Client: The target is a flavodoxin domain-containing protein from Fibrobacter: MNSIIIYGSRYGSTKRYAERLAEITGLKAVFYTDVKNVADYDRVVYLGALCAGGVMGLKKTVCGLSASQELFVATVGLADPTDAENVNHIRGCIKKQVPASHYDESKIFHLRGAIDYTPMANKSTS

The starting binder is: DIDIEFIKSLLKKYGVKNGATFDILIIALLFMASSKKIKKKSKKERKKIAEKMVEKFLKKEKKNQ

Structure prediction before any mutation:
Amino acid sequence: MNSIIIYGSRYGSTKRYAERLAEITGLKAVFYTDVKNVADYDRVVYLGALCAGGVMGLKKTVCGLSASQELFVATVGLADPTDAENVNHIRGCIKKQVPASHYDESKIFHLRGAIDYTPMANKSTS
Amino acid sequence: DIDIEFIKSLLKKYGVKNGATFDILIIALLFMASSKKIKKKSKKERKKIAEKMVEKFLKKEKKNQ
């Protein structure tokens, strides 16, 4: 019954997505290094920024999970998530970070980051 | 039976455009629909819960804009 949102970046879109999800669901959102015992939760939603080695903080978070816990993963990155090559690469990384018992592509989502932080000037109006 | 296609059509019905809000609502609704408590409910009850969640969220967005 207990559920938690965990996020892997204090800055930018990843934290903002986690806060928005918390607002909609009513769950608490916690930065991944502040989680005391992830095994106390039945269900975990992990939002992580993409980096060169995969999803930031994901491996550390999943190391604490038991097989009975449910895991949802949302990646946040600048790469276009409608491009199948980008998605395949990201999912390949997740597959290496997450044990087979928790790897479920129906529970993996790909979000585009930096939408609120766009250096291009043609989005100056609201 | 709440799946991703039902949720997408629901969001489009309420005028939610593709983008960050659309994507985060899909995650939220799939997460909530997969809970053991909601899975025990009838198909009609689960759909009504999803509709109420979207309505509540859009009300908050309109009020806070």

Consultant: Every structure and binding effect here comes from computation, not measurement.

Client: Explain what Ile27 to Phe with Phe31 to Tyr does to predicted binding. In the binder's second helix, Ile27 touches target Leu21, Phe109 and Leu111. Phe31 rests against target Ser3, Leu27, Arg43, Val45 and Phe72, with a backbone hydrogen bond involving Arg43.

Consultant: It greatly impairs predicted binding, leaving no reliable bound arrangement. A bulkier ring at 27 or an added hydroxyl at 31 may fit this largely hydrophobic surface poorly. The starting design remains our template, the best so far.

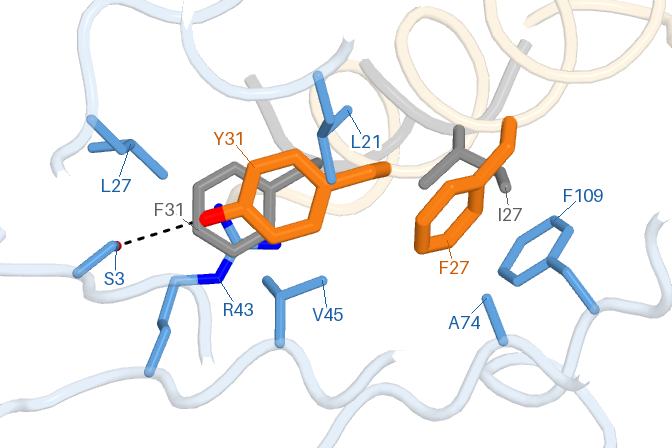
Ile27 to Phe and Phe31 to Tyr near target Leu21, Val45 and Phe109, with old side chains gray, new ones orange and target residues blue. Only one of the repeated predictions is pictured each time, with dashes for its possible hydrogen bonds; the discussion ignores those that don't recur across predictions.

Client: How would modelled binding shift with Asp23 to Glu and Ile27 to Tyr? Both original residues touch target Leu111.

Consultant: It is predicted to weaken sharply, with no dependable pose. Two setbacks involving a ring at 27 suggest limited room there, though neither isolates it. The template stays.

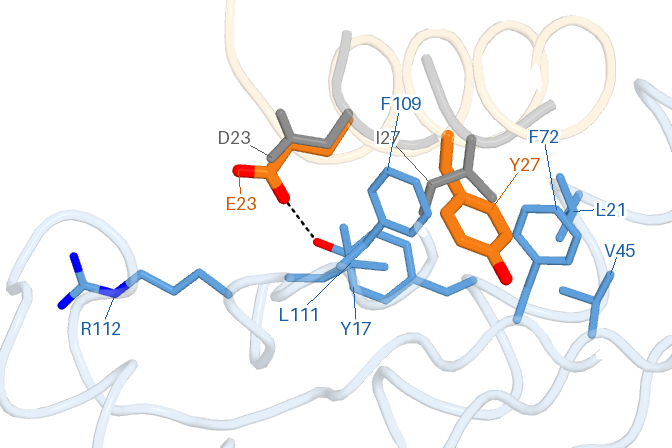
Asp23 to Glu and Ile27 to Tyr near target Leu21, Phe109, Leu111 and Arg112.

Client: Is the binder predicted to bind better or worse after Met32 to Val? This second-helix methionine has no consistent target contact.

Consultant: Better, by prediction. Valine only grazes target Thr25, so contacts hardly explain the gain. This variant becomes the template.

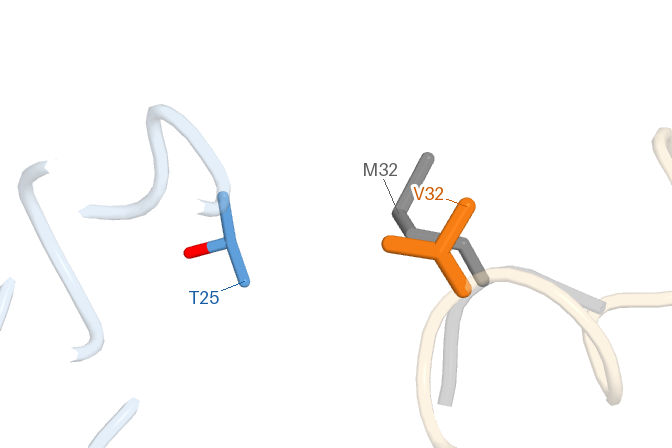
Met32 to Val beside target Thr25.

Client: Tell me whether Ala20 to Pro with Ile27 to Leu affects computed binding. Ala20 lies against target Tyr17, and Ile27 against target Leu21, Phe109 and Leu111.

Consultant: It seems to: predicted binding improves. Pro20 keeps Tyr17, while binder Leu27 keeps Leu21 and Phe109. Both it and binder Asp23 lose Leu111, but binder Ile24 gains the target's Ile24. Proline may steady the helix's beginning, or leucine's shape may seat it better. Both join the template.

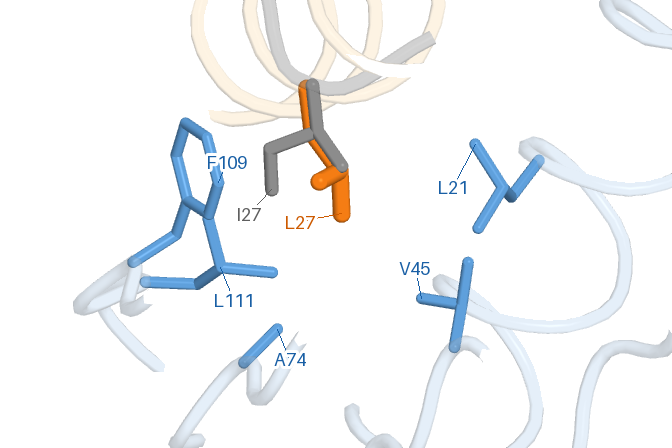
Ile27 to Leu among target Leu21, Val45, Phe109 and Leu111.

Client: What would you expect from Pro20 to Thr with Lys60 to Gln? Pro20 touches target Tyr17, and Lys60, in the fourth helix, forms a salt bridge with target Glu23.

Consultant: Expect much weaker binding. Thr20 still meets Tyr17, but neutral Gln60 makes no lasting contact. Losing the charge pair or proline's rigidity could be responsible. The template keeps both original residues.

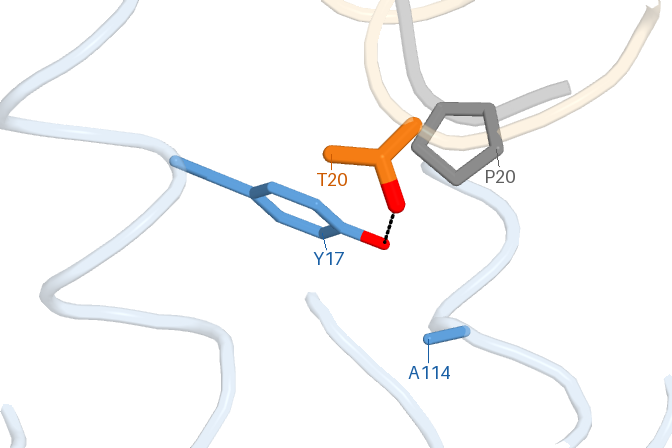
Pro20 to Thr near target Tyr17 and Ala114.

Client: Does Phe31 to Glu weaken or strengthen the modelled association? The ring nestles among target Leu27, Val45 and Phe72.

Consultant: It weakens it greatly in the prediction, and no convincing pose emerges. This lone replacement shows that position 31 matters. Glutamate probably sacrifices hydrophobic packing and puts a charge among nonpolar groups, despite target Arg43 nearby. Phe31 stays.

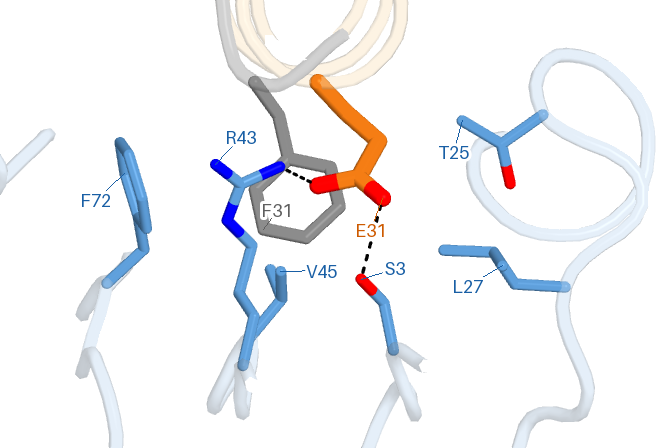
Phe31 to Glu near target Leu27, Arg43, Val45 and Phe72.

Client: Explain what Pro20 to Tyr with Ala28 to Trp does. These small residues touch target Tyr17 and Ile24, respectively.

Consultant: It severely impairs modelled binding. Tyr20 contacts target Arg16, Tyr17 and Arg20 and hydrogen-bonds to Arg16's backbone, while Trp28 meets target Ile24. However, the binder shifts. Its Asp23 regains target Leu111, but its Thr21 loses a hydrogen bond to Arg20, and its Ile24 loses target Leu21 and Ile24. The extra bulk probably displaces the helix, so neither replacement is kept.

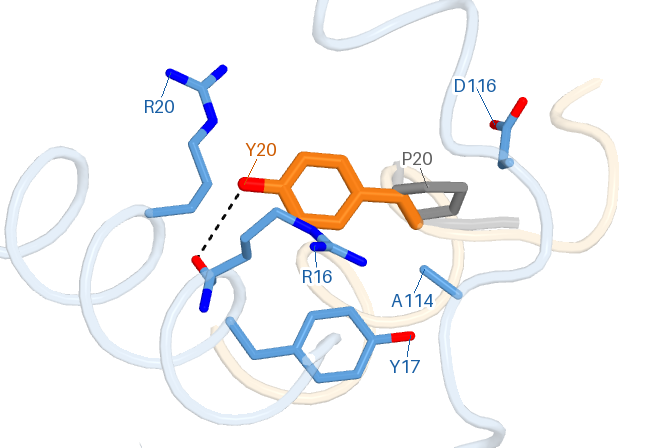
Pro20 to Tyr near target Arg16, Tyr17 and Arg20, with the old binder overlaid on the new pose.

Client: How would predicted binding shift with Ile26 to Leu and Ser34 to Thr? In the second helix, Ile26 brushes target Phe109 and Ser34 hydrogen-bonds to target Arg43.

Consultant: It is not expected to shift appreciably. Leu26 makes the same light contact, and Thr34 retains a hydroxyl and the hydrogen bond. Similar chemistry seems to do the same job, and the template is unchanged.

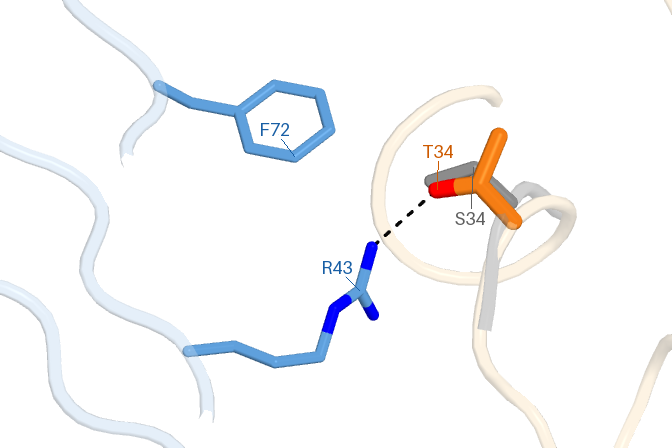
Ser34 to Thr near target Arg43 and Phe72.

Client: Is the binder expected to bind better or worse after Thr21 to Ser and Lys62 to Ala? Thr21 hydrogen-bonds to target Arg20, while Lys62, in the fourth helix, has no regular target contact.

Consultant: Far worse, the predictions say. Ser21 only skims Arg20, and Ala62 remains out of contact. The lost hydrogen bond is a plausible cause, though an indirect effect from 62 is possible. Neither is carried forward.

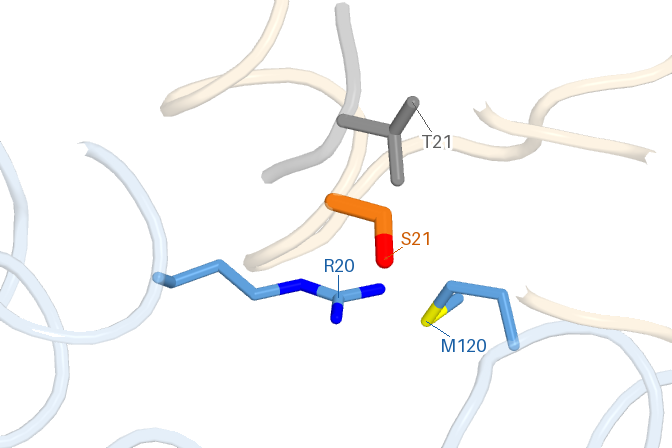
Thr21 to Ser near target Arg20 and Met120.

Client: Tell me whether Phe31 to Pro with Ser34 to Ala affects modelled binding. Both original residues engage target Arg43, and Phe31 also covers Val45 and Phe72.

Consultant: It seems to: computed binding weakens drastically, with no trustworthy pose. Proline removes the aromatic ring and may distort the helix midway, while alanine lacks serine's hydroxyl. The template stands.

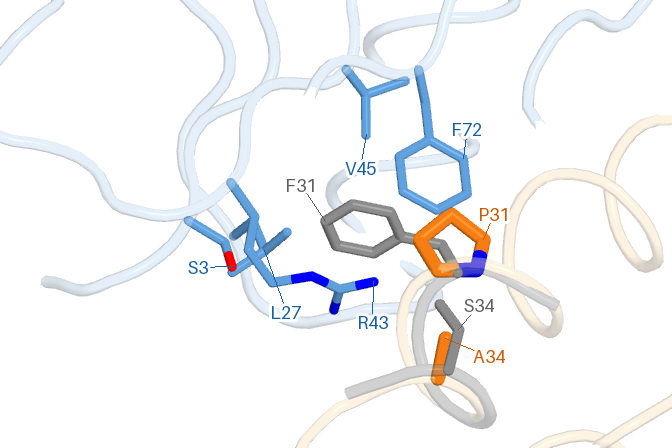
Phe31 to Pro and Ser34 to Ala near target Arg43, Val45 and Phe72, with the variant superimposed on the earlier design's pose.

Client: What would you expect from Glu61 to Gln? This fourth-helix glutamate forms a salt bridge with target Arg20 but also lies near the negative target Glu23.

Consultant: Expect roughly unchanged binding. Gln61 makes only glancing contact with Arg20. Perhaps relief from repulsion offsets the lost attraction, or the bridge contributes little. Glu61 stays.

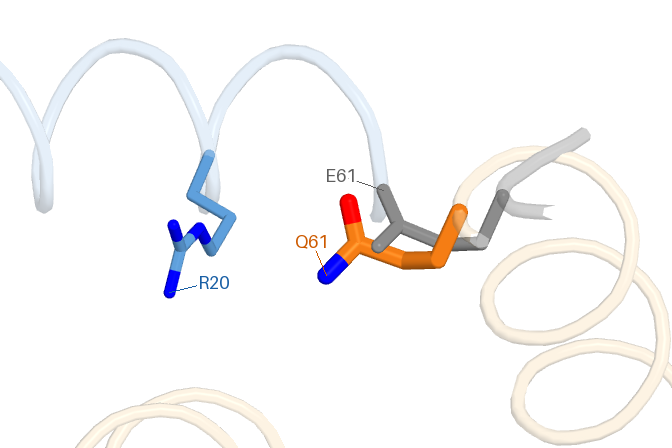
Glu61 to Gln beside target Arg20.

Client: Does Leu25 to Val with Glu61 to Asp weaken or strengthen the computed association? Leu25, in the second helix, leans on target Ile24, and Glu61 pairs with target Arg20.

Consultant: It weakens it markedly by prediction, leaving the pose uncertain. Valine is shorter and less suited to helices, while aspartate keeps the charge with less reach. Either could matter, and neither is adopted.

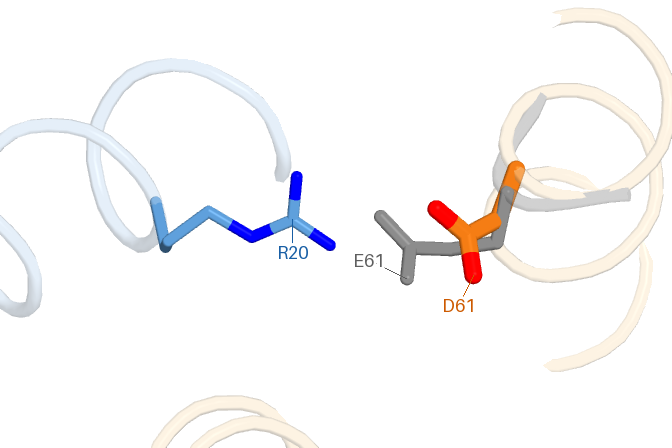
Glu61 to Asp beside target Arg20.

Client: Explain what Ala28 to Leu with Phe31 to Glu does. Ala28 touches target Ile24, and Phe31 occupies the patch around target Val45.

Consultant: It badly impairs predicted binding, with no credible pose. Glu31 already did that alone, so we learn only that Leu28 does not compensate. The template holds.

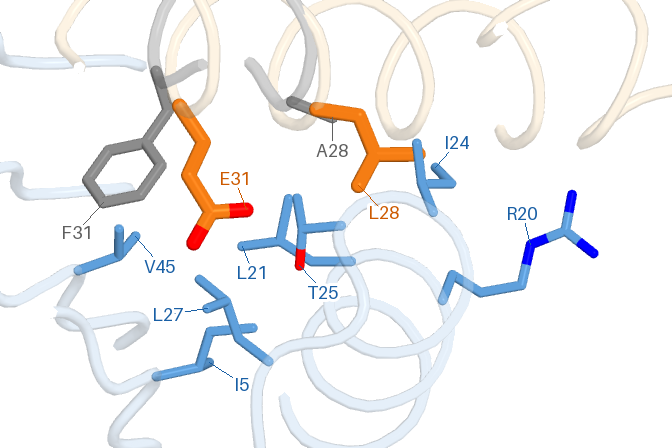
Ala28 to Leu and Phe31 to Glu near target Ile24, Leu27 and Val45, with the variant placed on the earlier design's pose.

Client: How would computed binding shift with Ile26 to Tyr and Phe31 to Ile? Ile26 grazes target Phe109, while Phe31 spans target Ser3, Leu27, Arg43, Val45 and Phe72.

Consultant: It is predicted to weaken a great deal. Tyr26 still only grazes Phe109. Ile31 keeps the Arg43 backbone hydrogen bond but nestles against just Leu21 and Val45. Binder Thr21 also loses its bond to target Arg20, and binder Leu25 loses target Ile24. Hydrophobicity without the ring's breadth seems insufficient at 31, though Tyr26 may contribute. Neither is retained.

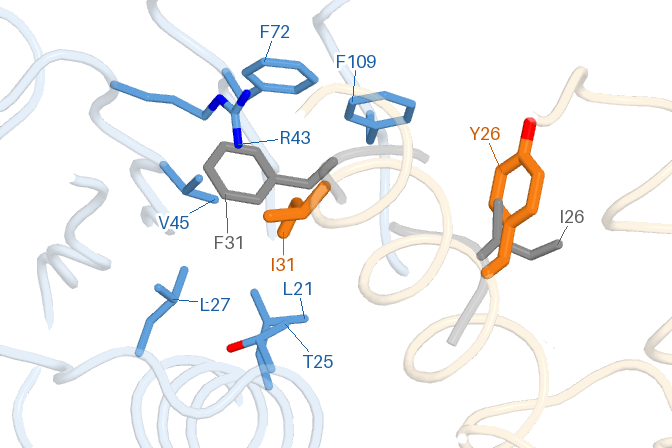
Ile26 to Tyr and Phe31 to Ile near target Leu21, Val45, Phe72 and Phe109.

Client: Is the binder predicted to bind better or worse after Asn18 to Asp and Phe31 to Tyr? Asn18 sits in a loop without persistent target contact, and Phe31 lies against target Leu27, Val45 and Phe72.

Consultant: Much worse, apparently: the prediction finds no reliable pose. Both variants containing Tyr31 fare this way, suggesting its hydroxyl is poorly accommodated, although it never appears alone. We keep the template.

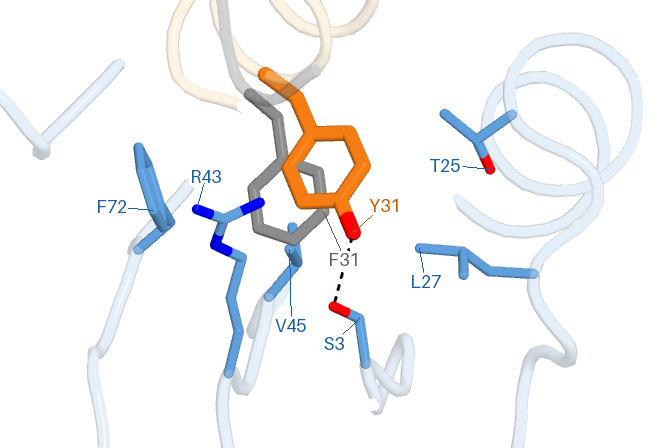
Phe31 to Tyr near target Ser3, Leu27, Val45 and Phe72.

Client: Tell me whether Thr21 to Asn with Leu30 to Phe affects predicted binding. In the second helix, Thr21 hydrogen-bonds to target Arg20 and Leu30 touches target Phe109.

Consultant: It seems to: modelled binding improves. Asn21 preserves the hydrogen bond, and Phe30 reaches both target Phe72 and Phe109. Binder Asp23 gains contact with target Leu111 and a salt bridge to Arg112, although binder Leu25 loses target Ile24. The aromatic cluster and new charge pair plausibly help, but neither replacement can take sole credit. Both enter the template.

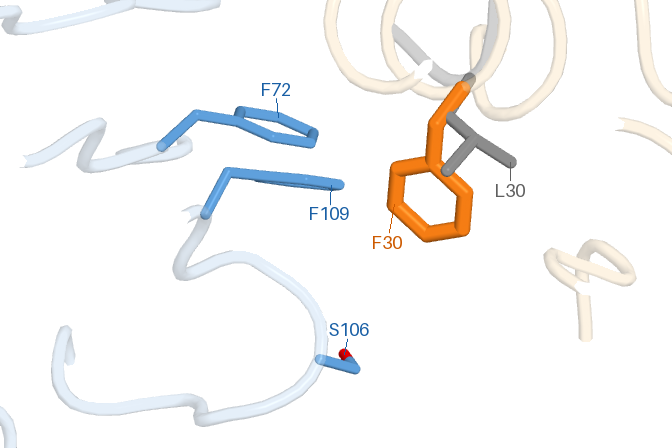
Leu30 to Phe near target Phe72, Ser106 and Phe109.

Client: Which design is best overall?

Consultant: That latest template, combining Ala20 to Pro, Thr21 to Asn, Ile27 to Leu, Leu30 to Phe and Met32 to Val. Its interface is confidently modelled, and it is predicted to bind far better than the starting design: DIDIEFIKSLLKKYGVKNGPNFDILILALFFVASSKKIKKKSKKERKKIAEKMVEKFLKKEKKNQ

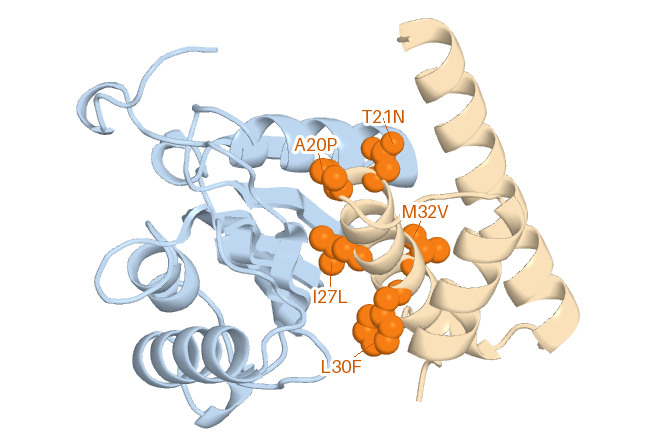
The final complex, with the target pale blue, the binder pale orange and side chains differing from the start as orange spheres.

Client: What does this target want from a binder?

Consultant: The predictions favor a helix laying a hydrophobic face across the target's helix and strands. They favor Phe at binder position 31, against target Leu27, Val45 and Phe72, and Phe at 30, against Phe72 and Phe109. Aliphatic residues suit 24 and 27, beside target Leu21, and compact ones suit 20 and 28, against target Tyr17 and Ile24. Val is preferred to Met at 32, for unclear reasons.

Around that core, they favor Asn or Thr at 21 to hydrogen-bond with target Arg20, Asp at 23 for Arg112, and Ser or Thr at 34 for Arg43. Position 61 tolerates Glu or Gln.

Above all, they argue against replacing Phe31. On evidence from paired replacements, they also discourage rings at 27, bulky aromatics at 20 and 28, shorter side chains at 21, 25 and 61, and giving up Lys60.